Target, cystatin-B from Clupeocephala: MLCGGTSQAKEADQEIQQLCDSMKPHAEQKAGKTYDVFTARSYKTQVVAGTNYFIKVHVGGDDHVHLRVHKQLPCNGGETSLSAMQQSKTHHDPIEFF

Starting design, an 84-residue helical minibinder: QSADEVADEMRQISREYGVPPQFKGNVELFIEFIRQIVELAENGNAERALRMLDELKKLIEENGDYMLLQQAMRAQYVVEAIAN

The two are predicted to dock like this:
Amino acid sequence: MLCGGTSQAKEADQEIQQLCDSMKPHAEQKAGKTYDVFTARSYKTQVVAGTNYFIKVHVGGDDHVHLRVHKQLPCNGGETSLSAMQQSKTHHDPIEFF
Amino acid sequence: QSADEVADEMRQISREYGVPPQFKGNVELFIEFIRQIVELAENGNAERALRMLDELKKLIEENGDYMLLQQAMRAQYVVEAIAN
Repeated sequence: MLCGGTSQAKEADQEIQQLCDSMKPHAEQKAGKTYDVFTARSYKTQVVAGTNYFIKVHVGGDDHVHLRVHKQLPCNGGETSLSAMQQSKTHHDPIEFF
Repeated sequence: QSADEVADEMRQISREYGVPPQFKGNVELFIEFIRQIVELAENGNAERALRMLDELKKLIEENGDYMLLQQAMRAQYVVEAIAN
């Protein structure tokens, strides 16, 4: 099946948390608020010209956000960017490609 | 084989295997990226094209997408033929 992305979410690790930490200021700008809790829980990947990461991030209580972060291939510079964000998610909301 | 022909073959394969609607956009982006890589080789940048393919194959292997891996490997054969 030609899908180009993972069907099952993976548990976040230190690398994904570091990616989220680097995107935190951009997420706060998009959301118009600051986050005291910004803990990556899980993610899916999508192979494009690099990787799109779709990350479920806990932001306190049952509140979660889903981030779309693009990371370029190393040969293209390896830069990361926060390209989209969904707010007001719960831990039960599945990660979907957006 | 040209960049456009490689892309057209991948589009034919996607039609034959059927891509779920939610993944069609992703598959189209992947096909265009492969076309751009082969085009780099056609323009004399085969070494860069091969590096991009090597990195791309590693990402595909991490995702476990066997069909995309097959297409990246086919693209590699085309690039190598252009370079020779």

The site on the target comprised the N-terminal segment from M1 to T6, a hairpin from T45 to N52 with V48, A49 and G50 in its turn, the loop from L73 to N76, and the C-terminal F97 and F98. All structures and binding outcomes described here were computed, not measured. Each trial was made on the best design so far, called the parent, and compared with it. The starting design could not be placed on the target with confidence.

Trial 1 made E55→V in the binder's third helix. In a word, the prediction was worse. The mutation replaced an acidic side chain with a short, branched hydrophobic one that is generally less comfortable in a helix. Neither version had a reliable pose, so no contact could explain the result, and the starting design remained the parent.

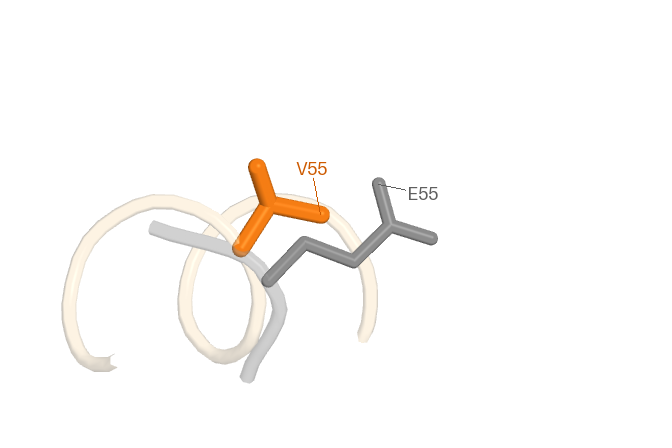
E55→V, with the old binder laid onto the new pose, the old side chain gray and the new one orange, and no target residue (otherwise blue) near enough to draw. Throughout, dashed lines are the polar contacts of just the one model drawn; the discussion ignores those that don't recur across predictions.

Trial 2 made R48→S, also in the binder's third helix. With this mutation, engagement with the target was predicted to be impaired. Serine gave up arginine's positive charge and long reach, either of which might have mattered, but the binder's placement was uncertain before and after. R48 was kept.

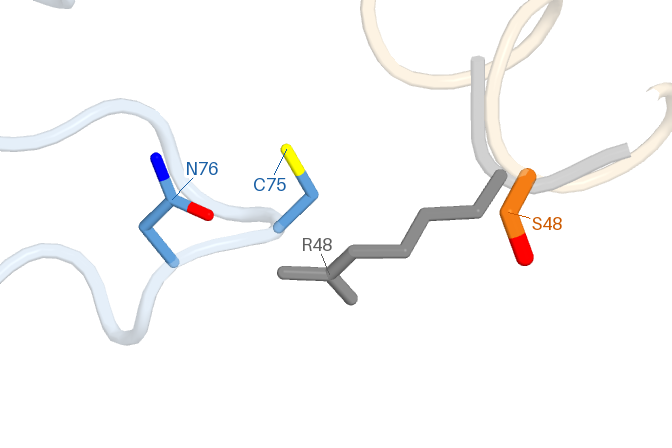
R48→S, shown with target C75 and N76.

Trial 3 made I13→P in the binder's first helix. Following this mutation, the complex was expected to be less stable. Proline lacks the backbone amide hydrogen that a helix relies on, so a disturbed fold was a plausible cause. With neither design confidently positioned, that inference rested on general chemistry alone.

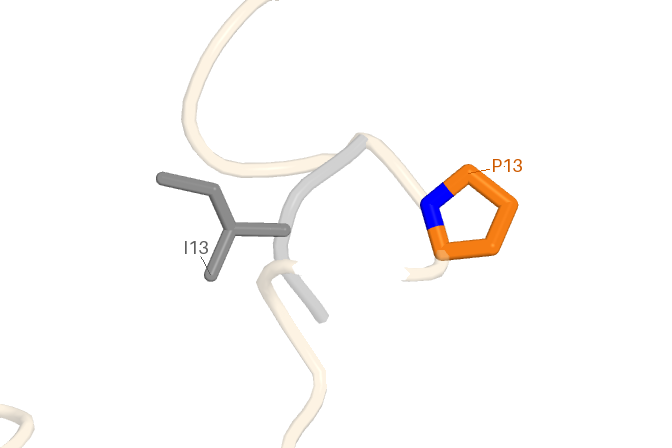
I13→P, with the old binder laid onto the new pose and no target residue near enough to draw.

Trial 4 combined F23→Q and F33→Y in the binder's second helix. The computed verdict on the pair was worse. Both mutations added polarity, one by replacing an aromatic ring with an amide and the other by adding a hydroxyl to a ring. There was no dependable interface to inspect, and the loss could not be assigned to either alone.

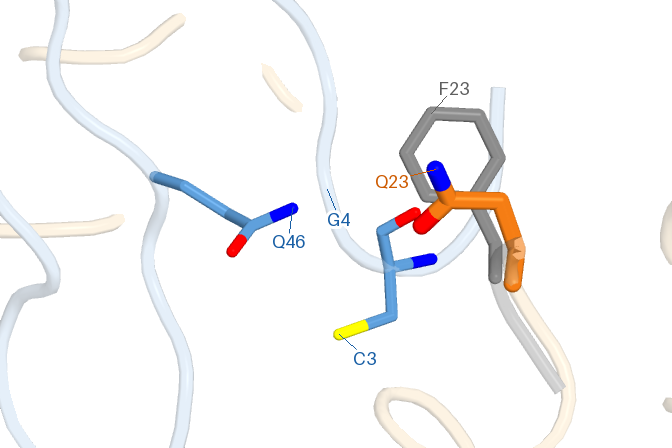
F23→Q, with the old binder laid onto the new pose, beside target C3, G4 and Q46.

Trial 5 made M52→L in the binder's third helix. A binder carrying this mutation was predicted to engage the target less well. Leucine kept the position hydrophobic but was branched and less flexible than methionine. Both poses were uncertain, which left the cost of this conservative exchange unexplained.

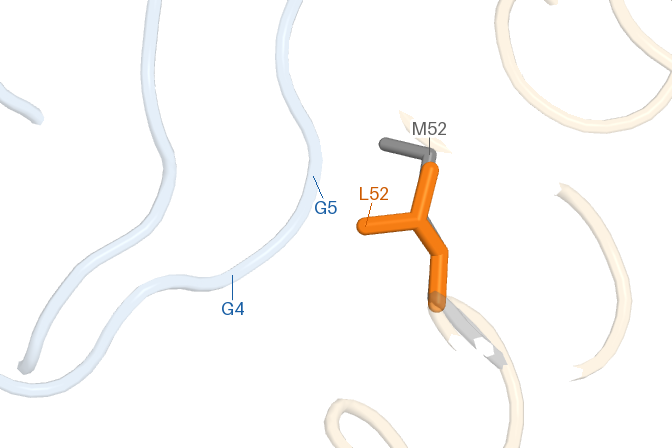
M52→L, with the old binder laid onto the new pose, beside target G4 and G5.

Trial 6 paired F23→N with N26→Q in the binder's second helix. Afterward, the modelled complex was about as stable as the parent's. Unlike the parent, this variant had contacts that could be read: binder N23 hydrogen-bonded to the backbone of target C3 and lay against G4, while binder Q26 rested on target Q46. These contacts brought no overall advantage, and neither mutation was carried forward.

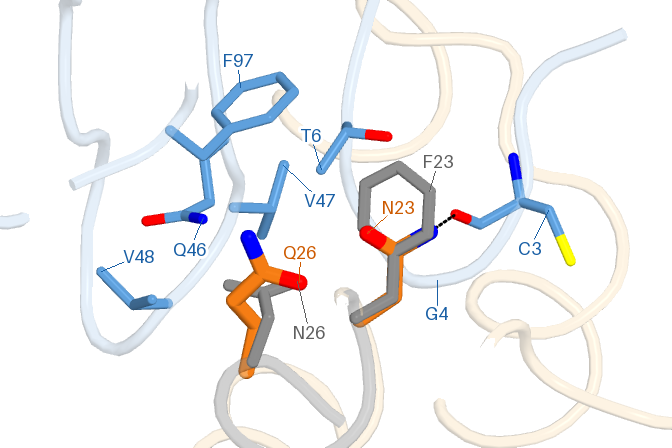
F23→N and N26→Q, shown with target C3, G4, T6, Q46, V47, V48 and F97.

Trial 7 combined E55→G in the binder's third helix with Q71→H in its fourth. Summed up in a word, the predicted outcome was worse. Glycine removed a side chain and may have loosened the helix, while histidine put a ring in place of a flexible amide. Neither design docked convincingly, and the two effects could not be separated.

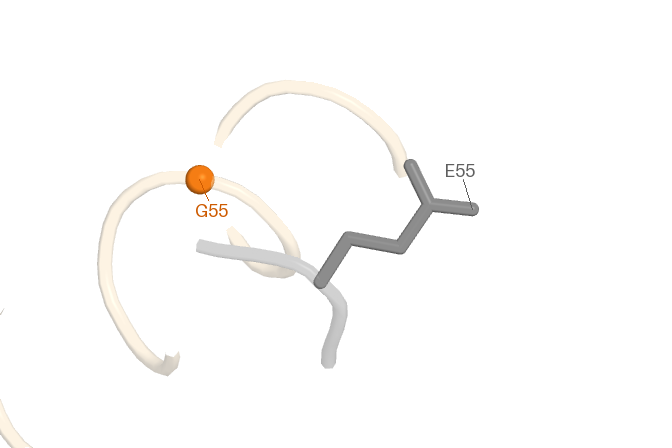
E55→G, with the old binder laid onto the new pose and no target residue within drawing range.

Trial 8 made N26→S in the binder's second helix. With serine there, predicted engagement with the target was enhanced. The binder now took a confident pose, in which S26 sat against target Q46 and hydrogen-bonded to it. A short hydroxyl side chain probably fitted beside this strand more easily than the original asparagine or the glutamine of trial 6, although that glutamine had come with another mutation. This design became the parent.

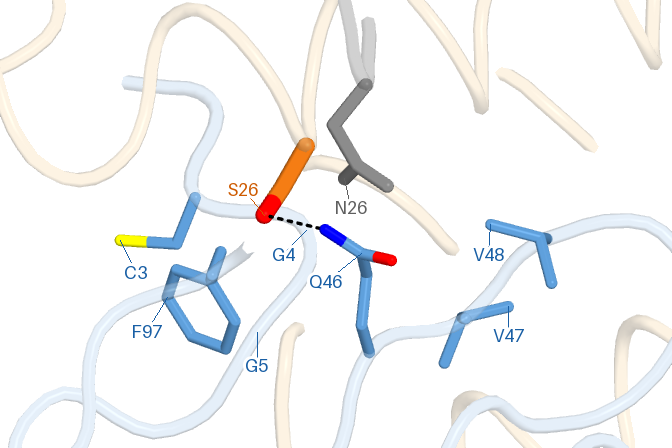
N26→S, shown with target C3 to G5, Q46 to V48 and F97.

Trial 9 made L59→M in the binder's third helix. Following the exchange, the complex was predicted to be far less stable. In the parent, L59 lay against target G50 and L73, bridging the hairpin turn and the neighbouring loop. With methionine, the binder could no longer be placed reliably. Leucine's compact, branched shape seemed to matter beyond its hydrophobicity, and it was retained.

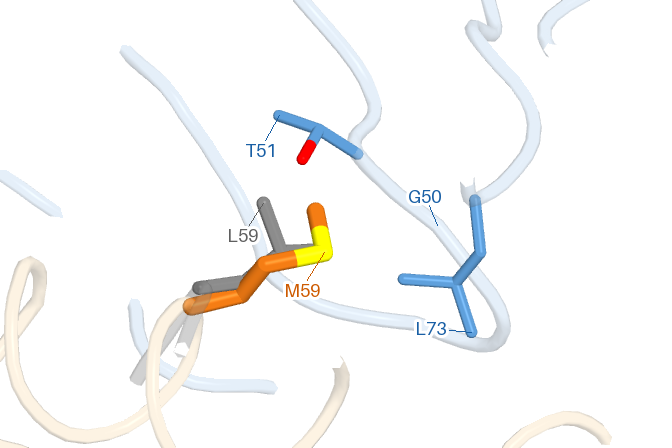
L59→M, shown with target G50, T51 and L73.

Trial 10 made N63→R, further along the same binder helix. The prediction, in short, was worse. N63 had hydrogen-bonded to target T45 and leaned on V47, whereas the arginine variant had no trustworthy pose. A long, charged side chain was probably a poor match for a spot where a short amide already reached the strand.

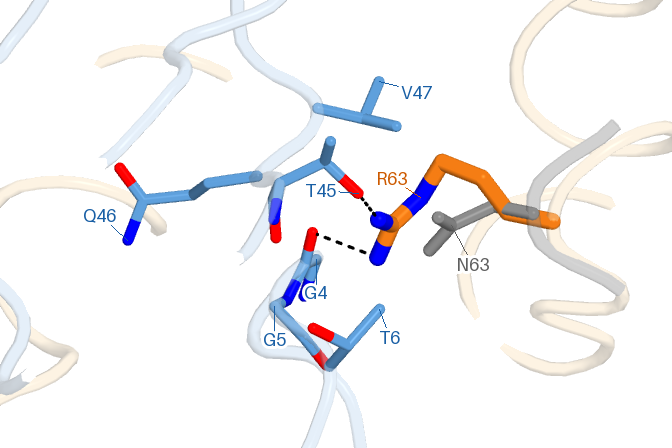
N63→R, shown with target G4 to T6 and T45 to V47.

Trial 11 combined Q22→R and L29→I in the binder's second helix. With both in place, engagement was predicted to be greatly enhanced. Their own contacts hardly changed: R22 only grazed target F97, as Q22 had, and I29 met target V48, as L29 had. Elsewhere, binder N63 gained a hydrogen bond to the backbone of target T45. Binder D65 lost its hydrogen bond to the backbone of target G4, and binder L68 lost contact with that glycine.

The binder may have settled more closely on the hairpin, but the contacts did not fully explain so large a gain, and neither mutation could take the credit alone. Both joined S26 in the new parent.

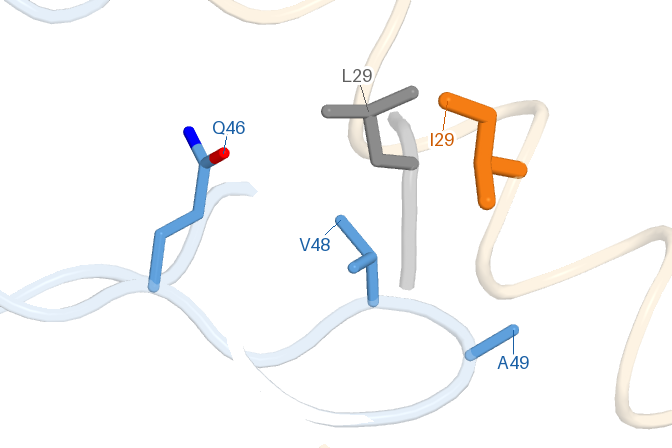
L29→I, shown with target Q46, V48 and A49.

Trial 12 made F23→Y in the binder's second helix. After this mutation, the computed complex was less stable. Tyrosine touched target C3 and F97, just as phenylalanine had. Binder D65 regained its hydrogen bond to the target's G4 backbone and binder L68 reached target C3, while binder N63 lost its bond to the target's T45 backbone. Accommodating the hydroxyl may have shifted the binder unfavourably, despite the added contacts. F23 stayed.

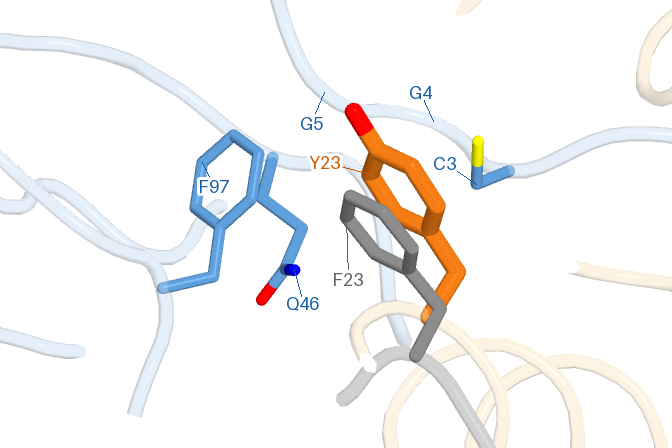
F23→Y, shown with target C3 to G5, Q46 and F97.

Trial 13 made I60→W in the binder's third helix. Put briefly, the modelled result was far worse. I60 had made a hydrophobic contact with target V47, and with tryptophan the confident pose disappeared. The bulky indole most likely found too little room between the helix and the hairpin.

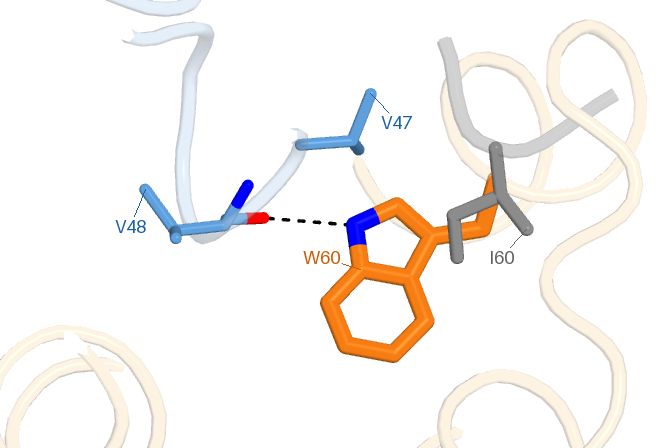
I60→W, shown with target V47 and V48.

Trial 14 made N63→Q in the binder's third helix. With glutamine there, engagement was expected to be severely impaired. N63 had hydrogen-bonded to both the side chain and the backbone of target T45 while lying against T45 and V47. Q63 made neither bond, touching target T6 and V47, and binder D65 lost contact with target G4. The amide group was the same, so the extra methylene appeared to have carried it out of position.

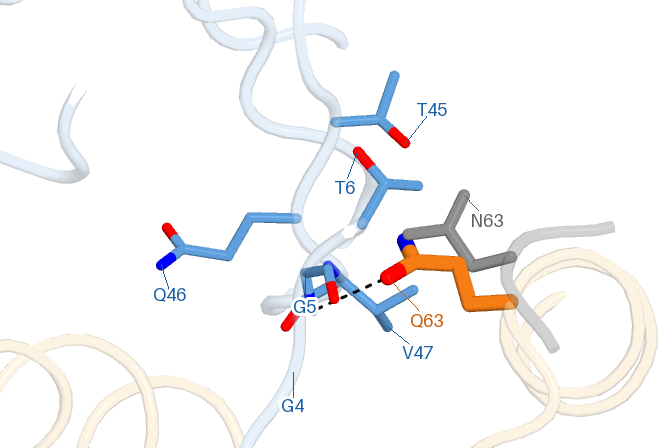
N63→Q, shown with target G4 to T6 and T45 to V47.

Trial 15 made F23→Y and N63→Q together on the binder. Following the pair, predicted stability fell far below the parent's. Y23 kept the contact with target C3 but left F97 for G4 and T6. Q63 did hydrogen-bond to target T45 and touch V47 this time, though it missed the T45 backbone. Binder S26 lost its hydrogen bond to target Q46, and binder D65 lost contact with target G4. Glutamine could therefore reach T45, but apparently in an arrangement that cost contacts elsewhere. Neither mutation rescued the other.

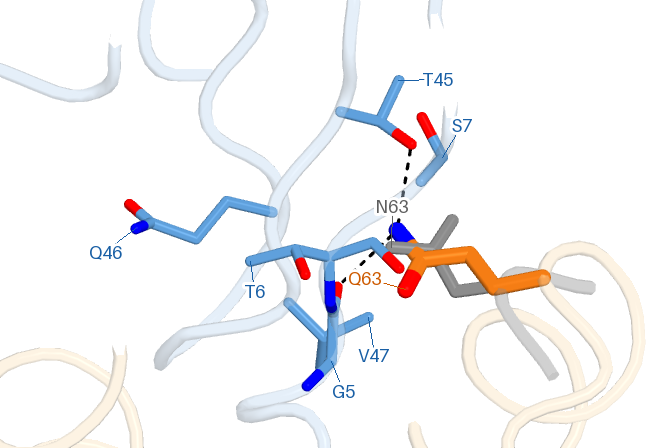
N63→Q, shown with target G5 to S7 and T45 to V47.

Trial 16 made S26→N and I29→L, returning both binder positions to their starting residues. The computed verdict was much worse. In the parent, S26 had hydrogen-bonded to target Q46 and I29 had rested on target V48, but the variant had no reliable placement. It differed from the starting design only by R22, so that arginine was not enough by itself to establish a pose. The parent was unchanged.

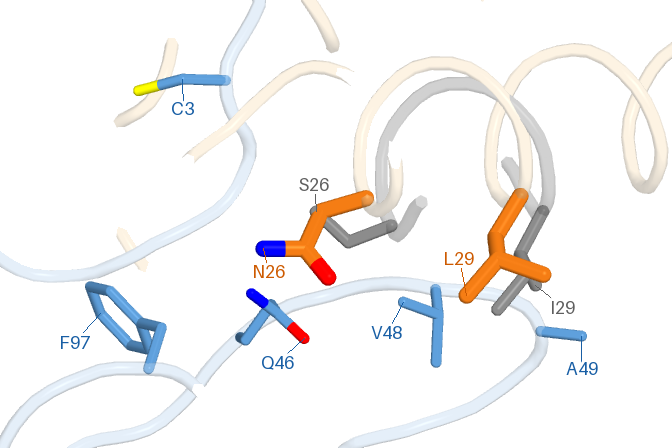
S26→N and I29→L, shown with target C3, Q46, V48, A49 and F97.

Trial 17 made L68→S in the binder's fourth helix. On taking this mutation, the binder was predicted to engage the target better. L68 had lain against target L2, whereas S68 hydrogen-bonded to the backbone of target C3. Binder P20 and F23 gained contact with target M1, and F23 also met G4. In exchange, binder F30 left target V47, binder L59 left target L73, and binder N63 lost its bond to the T45 backbone, which was evidently dispensable here. A small polar side chain probably let the target's N-terminal segment settle closer while offering its backbone a partner. The mutation was kept.

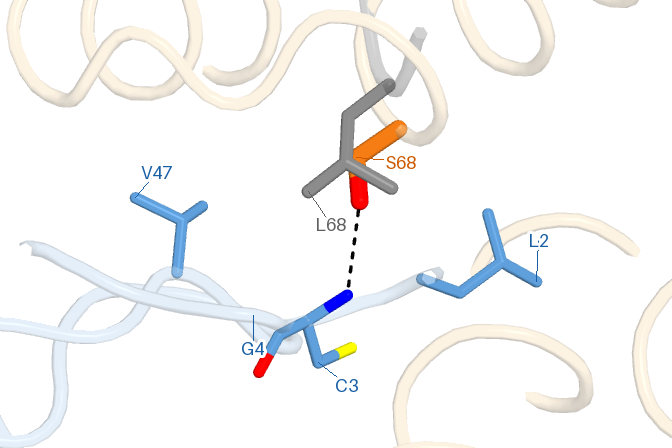
L68→S, shown with target L2, C3, G4 and V47.

The best design overall came from trial 17 and carried Q22→R, N26→S, L29→I and L68→S. It had a confident modelled interface and was predicted to bind far better than the starting design.

Final design: QSADEVADEMRQISREYGVPPRFKGSVEIFIEFIRQIVELAENGNAERALRMLDELKKLIEENGDYMSLQQAMRAQYVVEAIAN

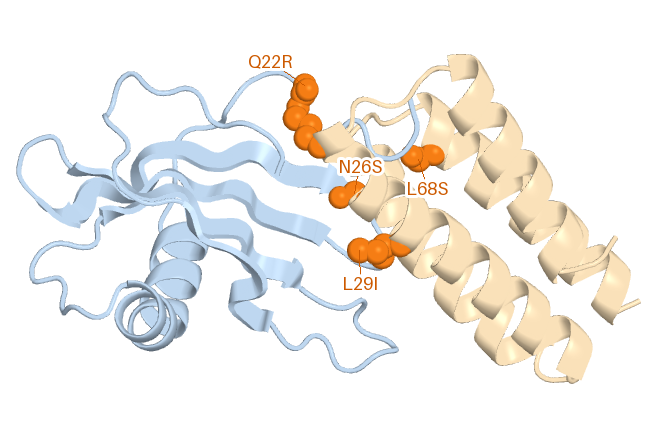
The whole final complex, with the target pale blue, the binder pale orange and the side chains that differ from the start as orange spheres.

Taken together, the predictions favored a binder that met the target's hairpin with medium-sized, branched hydrophobic side chains flanked by short polar ones. Binder L59 and I60 covered target V47, and binder I29, alongside the aromatic F30, covered V48. Binder S26 and N63 hydrogen-bonded to target Q46 and T45, respectively. Size and shape seemed critical here, since methionine at 59, tryptophan at 60, and glutamine or arginine at 63 all weakened predicted binding.

At the target's N-terminus, the predictions favored mostly hydrophobic cover for the side chains and small polar partners for the backbone. Binder Y17, P20, F23 and M67 surrounded target M1, while binder V27, F30, I31, M67 and Q71 met target L2. Binder D65 and S68 supplied hydrogen bonds to the backbone. Phenylalanine at 23, which also reached target F97, was preferred to tyrosine.

At the target's L73 to N76 loop, binder F33, M52 and L56 provided hydrophobic contact. Binder R48 and E55 hydrogen-bonded to the backbone of target C75, and R48 also to N76. Those roles may explain the early losses at 48, 52 and 55, though those trials had no reliable poses to confirm it. On balance, the predictions favored keeping long side chains at these three positions, keeping proline and probably glycine out of the helical positions tested, and avoiding extra length or bulk against the hairpin.